The starting design is a 124-residue nanobody, and the structure prediction finds no convincing way to seat it on its target, an HTH HARE-type domain-containing protein from Mycoplasmatota. Every structure and outcome here reflects a model's reading of the interface, not an experiment.

Target: MTTKTMLDIAIATVSQDPSKEYSFYDIFDKVEEELKDSWVEKFVTPTTTYDKIRETKMGELHRLLTVDKRFEWVPAQNKWVARNI

Starting design: QVQLVESGGGLVQAGDSLRVSCAGSGFTSSIDSMGWFRQAPGKEREFVASIFLSSVTYYADSVRGRFTISRDNAESMMYLQMNSLKPEDTAVYYCAAARNPAGRPDDEGNWDYWGQGTQVTVSS

Folding the sequences together gives this model.
Amino acid sequence: MTTKTMLDIAIATVSQDPSKEYSFYDIFDKVEEELKDSWVEKFVTPTTTYDKIRETKMGELHRLLTVDKRFEWVPAQNKWVARNI
Amino acid sequence: QVQLVESGGGLVQAGDSLRVSCAGSGFTSSIDSMGWFRQAPGKEREFVASIFLSSVTYYADSVRGRFTISRDNAESMMYLQMNSLKPEDTAVYYCAAARNPAGRPDDEGNWDYWGQGTQVTVSS
């Protein structure tokens, strides 16, 4: 059984409509929607709040978007699109 | 109106440590990233370090392991702790800020606001 990764969800999000541009937070909201229960179960403790985990996951997404060739930054709109190739 | 003011630069010897600071004013709560760039005489300005939100950091290879960026969002402050300084670190250090998570942090075009710079000089 294959569990969806953050990268899988992010690619699916930017690919669902090739005419649309997505903000960082559009993509993160979808990632969070799908993975939040897992993050709470795995990482939240009495001393580590969900807000801290969420920030860490935002950072993971940002790094993925900036290094993976399937994402393209659109500076004029401050948005991301799927890269065709 | 956003303003960024660097401080803490100076003259130190190779091997010393130095901490530079960036004080921000006029910020809205939407500043997602802050960073440091530097420019040595006769060279292009280059990326040093950046911090996304409060803890997600990026470093240029030339400073990784020696420099540490940190941020105090409550006080609108950012710091760069520079250890094991080398003469090659001599430069004007610039503070930068971006309102949202832009593209790659090492691209100057992704930063909305810039400070005036503070001189760091490392003698051999």

Residues are numbered sequentially along each chain, not by an antibody scheme. Each variant is built on, and compared with, the working design, meaning the best one so far.

What does S55G do in the binder's CDR2 loop? It removes a small polar side chain that has no assignable partner.

Prediction: The variant ranks lower. It still lacks a reliable pose, so no contact explains the drop.

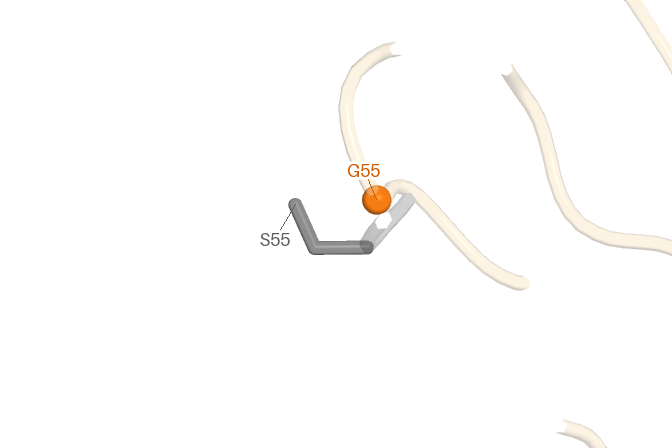
S55G, with the old binder laid onto the new pose and no target residue near enough to draw; close-ups show old side chains in gray, new ones in orange and target residues in blue. These views use one predicted model apiece and draw its polar contacts as dashes; the text follows the consensus of the predictions, so the two can differ.

How do F52D and Y58K in CDR2 fare alongside N110H in CDR3? Two aromatics become charged and an amide becomes a ring, all at positions with no established contacts.

Prediction: This is a poorer predicted binder, again without a settled position. Losing aromatic surface may hurt, but the three effects cannot be separated.

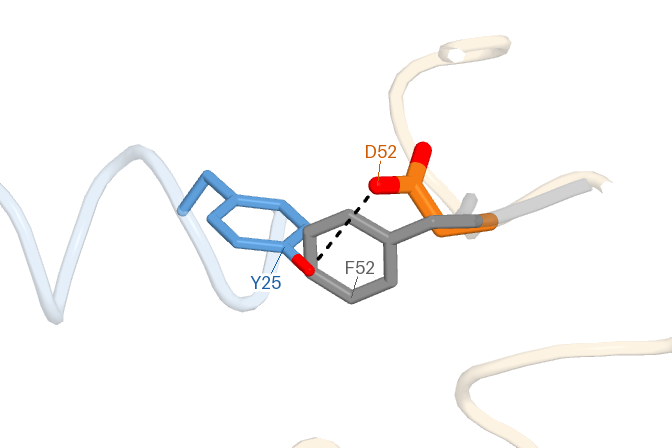
F52D near target Y25, with the old binder laid onto the new pose.

What about P101T in CDR3? The proline has no known partner, and threonine swaps its ring for a branched side chain with a hydroxyl.

Prediction: The effect is strongly positive, and P101T enters the working design. The nanobody now has a defined pose, with T101 resting against target N78. Next door, binder A102 and G103 use their backbone to hydrogen-bond to the target. Removing proline's constraint plausibly lets this stretch take the shape those bonds need.

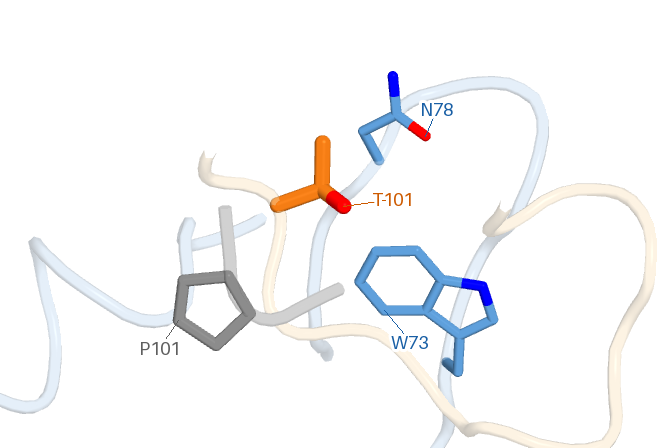
P101T with target W73 and N78, the old binder laid onto the new pose.

Does S55T matter now that there is an interface? Binder S55 makes no consistent contact, and threonine adds only a methyl group.

Prediction: The variant ranks far lower and loses its reliable pose. The contacts offer no explanation for so large a response.

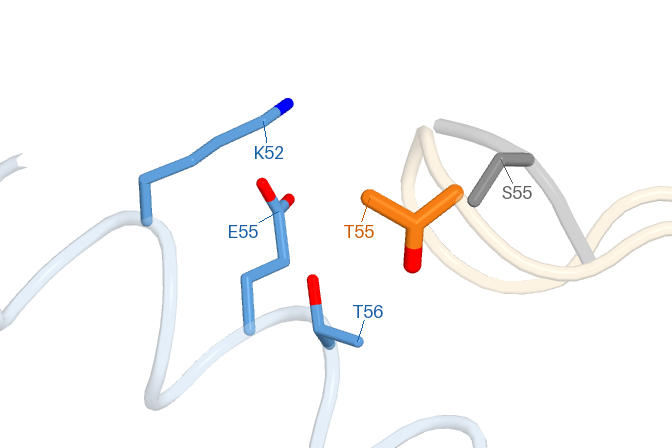
S55T with target K52, E55 and T56.

What follows from A102T in CDR3? The alanine packs against target F24, while its backbone hydrogen-bonds to target H62 and W80.

Prediction: The effect is negative. T102 keeps the bond to H62 but loses F24 and W80. Binder T101 shifts from N78 to F24, G103 loses its bond to H62, and R104 leaves target W73. New contacts, from binder P105 to target T66 and binder N110 to W73, do not compensate. The branched side chain seems to push the loop out of register.

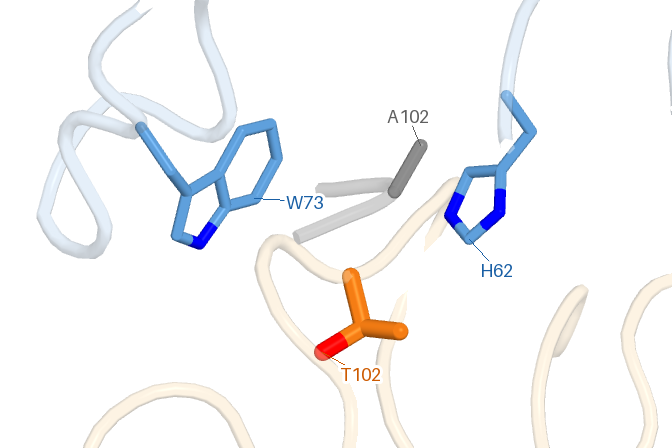
A102T with target H62 and W73, the old binder laid onto the new pose.

How does S55T behave together with N100D and T101I? Binder S55 has no regular partner, N100 lies against target Y25, and T101 against target N78.

Prediction: The result is a much poorer predicted binder with no dependable pose. The loss of T101's hydroxyl may contribute, but S55T alone has already been enough to unsettle this design.

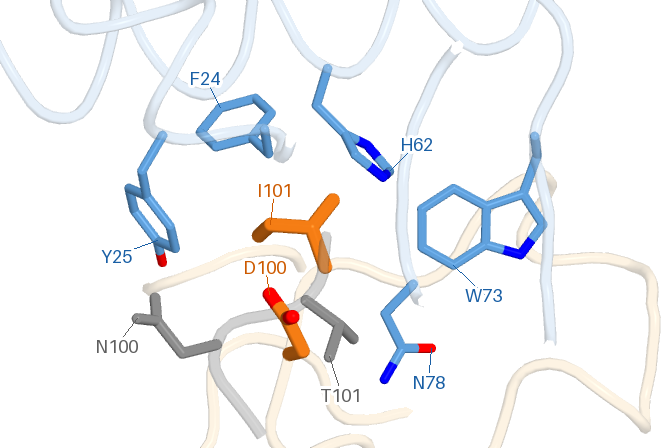
T101I and N100D with target F24, Y25, H62, W73 and N78.

What happens with V56R in CDR2? The valine sits against G59 in a target helix.

Prediction: It ranks far lower, and the binder's placement becomes uncertain. Glycine lets a compact side chain come close to the helix. A long, charged arginine probably fits poorly there, especially near the like charge of target R63.

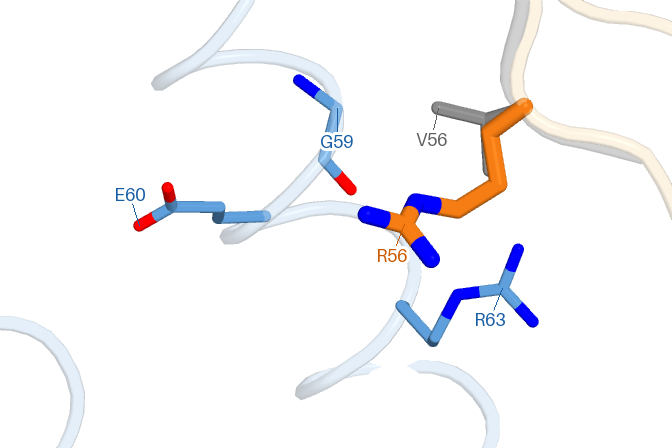
V56R with target G59, E60 and R63, the variant laid onto the earlier pose.

What is the combined effect of T57S, Y58F and D107F? In CDR2, the backbone of T57 hydrogen-bonds to target R63, while Y58 bonds to H62 and packs against both H62 and R63. In CDR3, D107 lies against target W73 and P75.

Prediction: It is strongly negative, leaving no trustworthy pose. Phenylalanine lacks tyrosine's hydrogen-bonding hydroxyl, which makes Y58F a suspect, though either other substitution could be responsible.

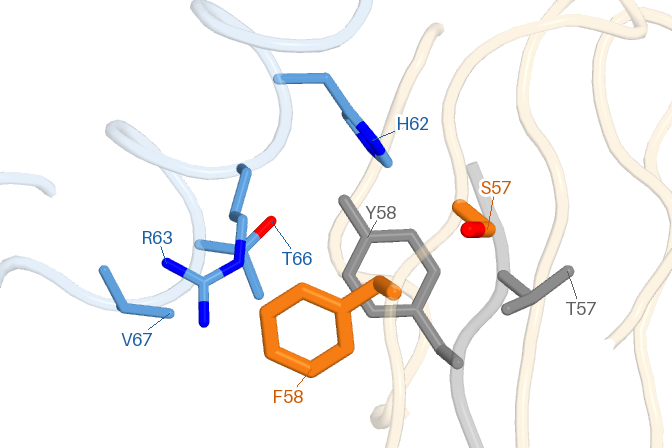
Y58F and T57S with target H62, R63, T66 and V67.

Where do F52S, L53W and A102R lead? Binder F52 covers target F24, G59 and H62, and L53 meets target E55 and M58. A102 touches F24 and bonds through its backbone to H62 and W80.

Prediction: The variant falls far down the ranking and no longer docks convincingly. It removes a broad hydrophobic contact and enlarges two interface residues, so both a gap and crowding are plausible.

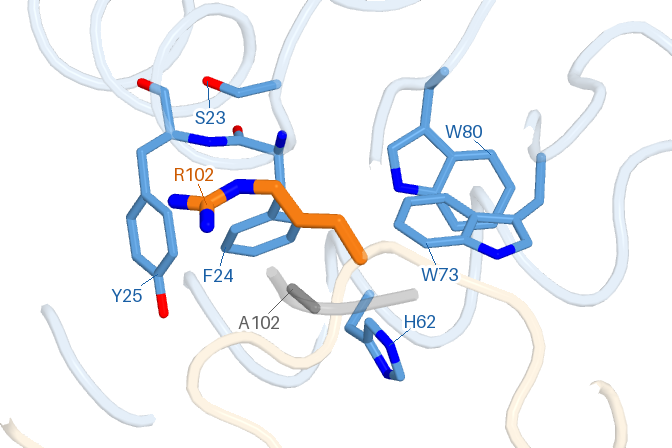
A102R with target F24, Y25, H62, W73 and W80, the variant laid onto the earlier pose.

What if S55T and N100D come with D32I in CDR1? Binder D32 hydrogen-bonds to target Y25, N100 packs against that same tyrosine, and S55 has no lasting contact.

Prediction: This is a better predicted binder, and all three substitutions are carried forward. I32 grazes target Y25 and M58, D100 only brushes Y25, and binder T55 packs against target E55. Binder Y58 gains a bond to the backbone of R63 and a contact with T66, and D107 gains a bond to W73, while binder S54 loses its bond to E55.

A hydrophobic residue at binder position 32 may suit Y25 and M58, but no variant tests D32I alone. Since S55T ranks far lower by itself, its effect appears to depend on the substitutions around it.

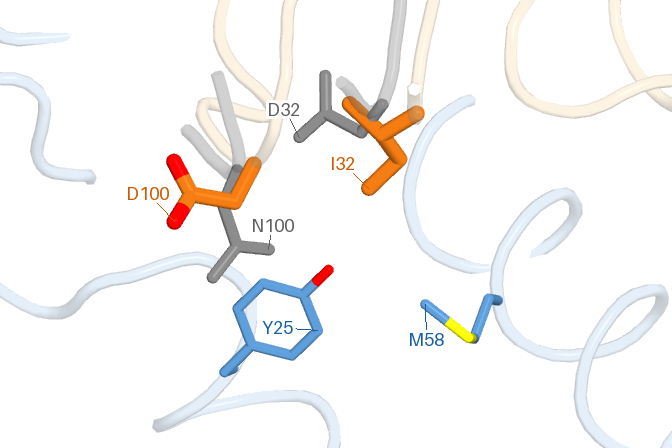
D32I and N100D with target Y25 and M58.

What does T101I do by itself? Binder T101 now packs against W73 and N78 on the target's strands, and isoleucine keeps its branching while replacing the hydroxyl with more hydrocarbon.

Prediction: The effect is sharply negative. I101 leaves both partners and only skims target H62. Binder Y58 also loses T66, and D107 loses its bond to W73. The spot beside N78 seems to prefer a smaller, partly polar side chain.

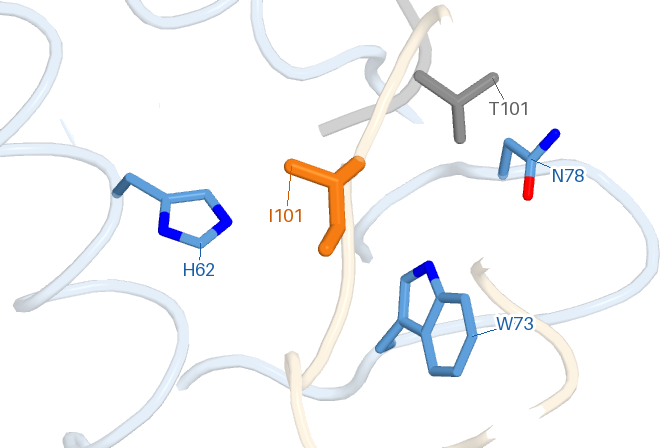
T101I with target H62, W73 and N78.

How does A102P compare? The alanine touches target F24 and hydrogen-bonds through its backbone to W80.

Prediction: It is a much poorer predicted binder. Yet P102 keeps both interactions and adds packing against target H62, while binder N110 takes over from D107 in bonding to W73. These contacts do not account for the drop, though proline may strain the loop.

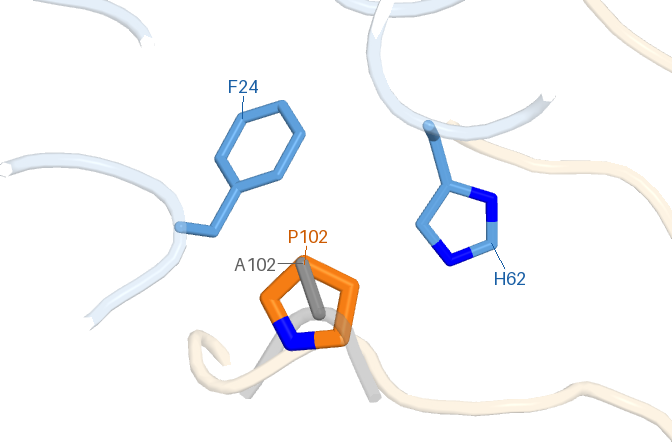
A102P with target F24 and H62.

What comes of F52S, G103L and R104I together? Binder F52 spans target F24, M58, G59 and H62, and the backbone of G103 bonds to H62. R104 bonds to the backbone of target T66 and lies against W73.

Prediction: The variant ranks far lower, with no clear pose. Serine cannot cover the same surface, leucine adds bulk where the backbone approaches the target, and isoleucine has no hydrogen-bonding side chain. Any of these might be enough.

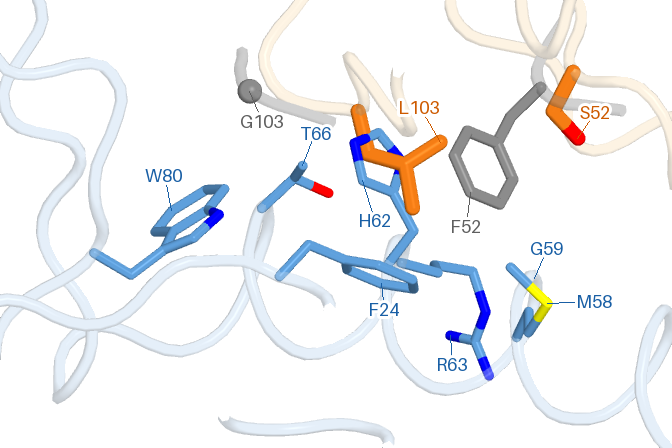
F52S and G103L with target F24, M58, G59, H62, R63 and T66, the variant laid onto the earlier pose.

What does G109R change in CDR3? The glycine makes only glancing contact with target N78.

Prediction: The effect is positive, and G109R joins the working design. R109 packs against target P75 and binder N110 settles against W73, although D107 gives up its bond to W73. There appears to be room here for a long side chain to reach more of the target, and no salt bridge is seen.

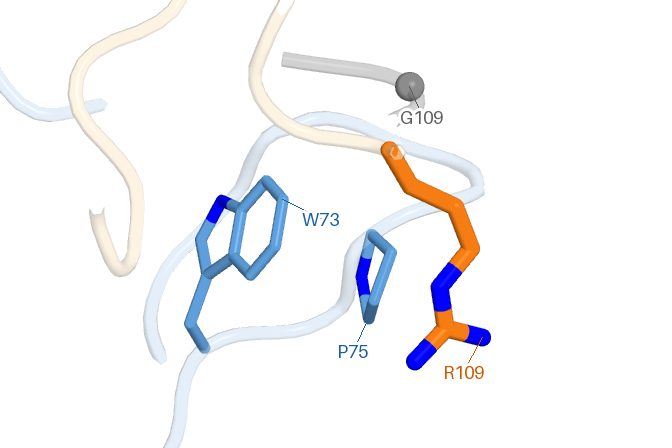
G109R with target W73 and P75.

How does the design respond to I32V, F52G and D107F? Binder I32 lightly touches target Y25, F52 covers F24, M58, G59 and H62, and D107 rests on W73.

Prediction: It becomes a far poorer predicted binder and loses its defined pose. Removing the F52 ring looks like the biggest disruption, but D107F has also appeared in another variant that ranks far lower.

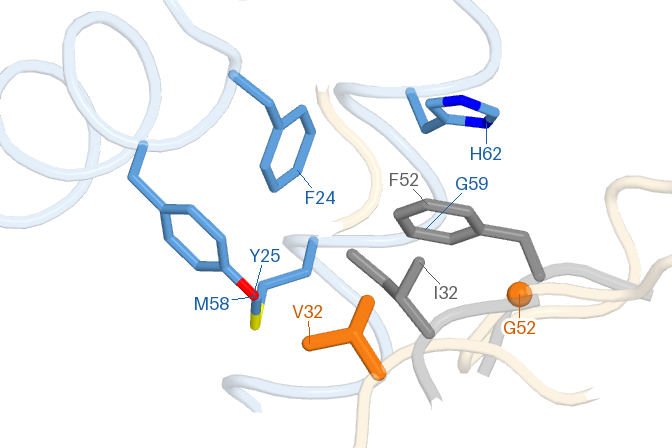
F52G and I32V with target F24, Y25, M58, G59 and H62.

What about Y58D, D100I and T101I? Binder Y58 packs against target H62 and R63, bonding to the former and to the backbone of the latter. D100 brushes Y25 and N78, and T101 sits on W73 and N78.

Prediction: The effect is heavily negative, and no reliable pose remains. T101I is already costly on its own, so this says little about the other two substitutions.

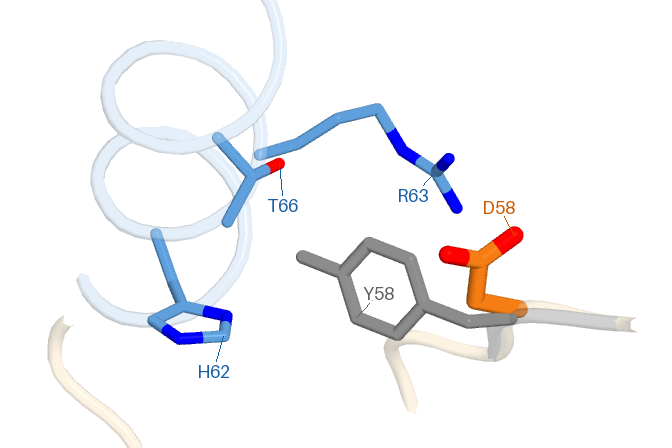
Y58D with target H62, R63 and T66, the variant laid onto the earlier pose.

What does Y58Q do alone? The binder's tyrosine both packs and hydrogen-bonds at target H62 and R63, and glutamine offers polar groups without a ring.

Prediction: It ranks far lower, and the model cannot place it with confidence. Polarity alone appears insufficient. Tyrosine probably suits the site because its rigid ring supplies packing while holding the hydroxyl in position.

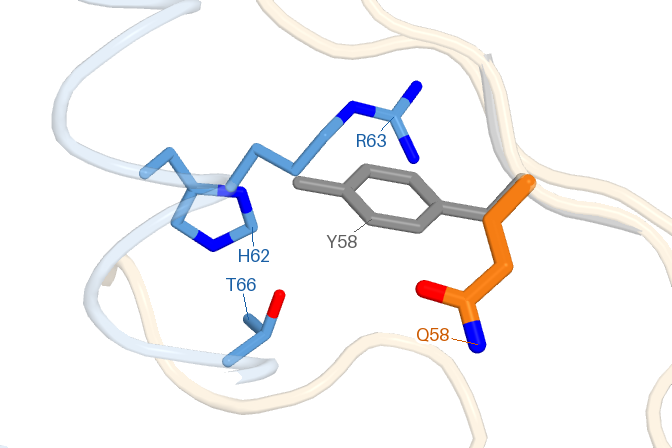
Y58Q with target H62, R63 and T66, the variant laid onto the earlier pose.

What is the effect of G103E in CDR3? The glycine's backbone hydrogen-bonds to target H62.

Prediction: It is strongly negative, with the pose again unresolved. This stretch may need glycine's lack of bulk or its unusual backbone freedom, either of which would fit the earlier variant containing G103L.

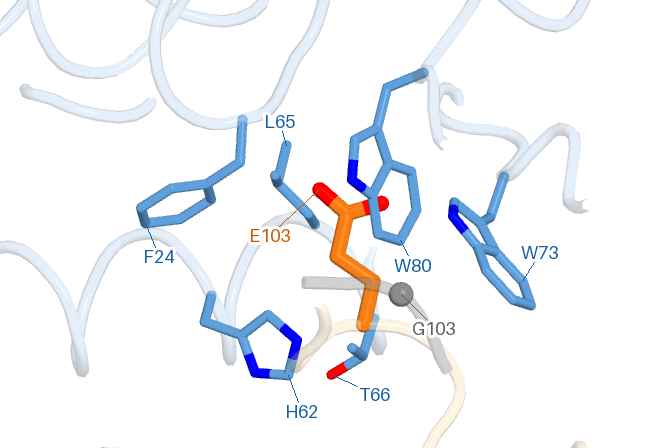
G103E with target F24, H62, L65, T66, W73 and W80, the variant laid onto the earlier pose.

The best design overall carries D32I, S55T, N100D, P101T and G109R. It ranks far above the start, and its interface is predicted with confidence.

Final design: QVQLVESGGGLVQAGDSLRVSCAGSGFTSSIISMGWFRQAPGKEREFVASIFLSTVTYYADSVRGRFTISRDNAESMMYLQMNSLKPEDTAVYYCAAARDTAGRPDDERNWDYWGQGTQVTVSS

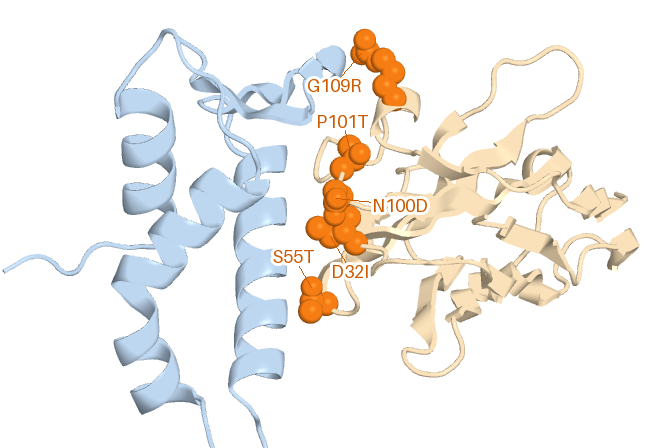
The final complex, with the target in pale blue, the binder in pale orange and side chains that differ from the start as orange spheres.

On the target's helices, the predictions favor a CDR2 built on aromatic and hydrophobic packing. Binder F52 covers target F24, M58, G59 and H62, with L53 beside it and a compact V56 against G59. Every variant replacing F52 ranks lower, though none changes it alone. Binder Y58 supplies a ring and hydrogen bonds at H62 and R63, and the backbone of T57 also holds R63.

In CDR3, they favor small residues that let the backbone approach: a partly polar T101 against target W73 and N78, A102 against F24 and bonded to W80, and G103 bonded to H62. Larger side chains fit farther along, where binder R104 meets target T66 and W73, D107 and N110 also touch W73, and R109 reaches P75.

The predictions argue against arginine at binder position 56, glutamine at 58, proline or isoleucine at 101, and added bulk at 102 or 103. They support I32, T55 and D100 only as a set.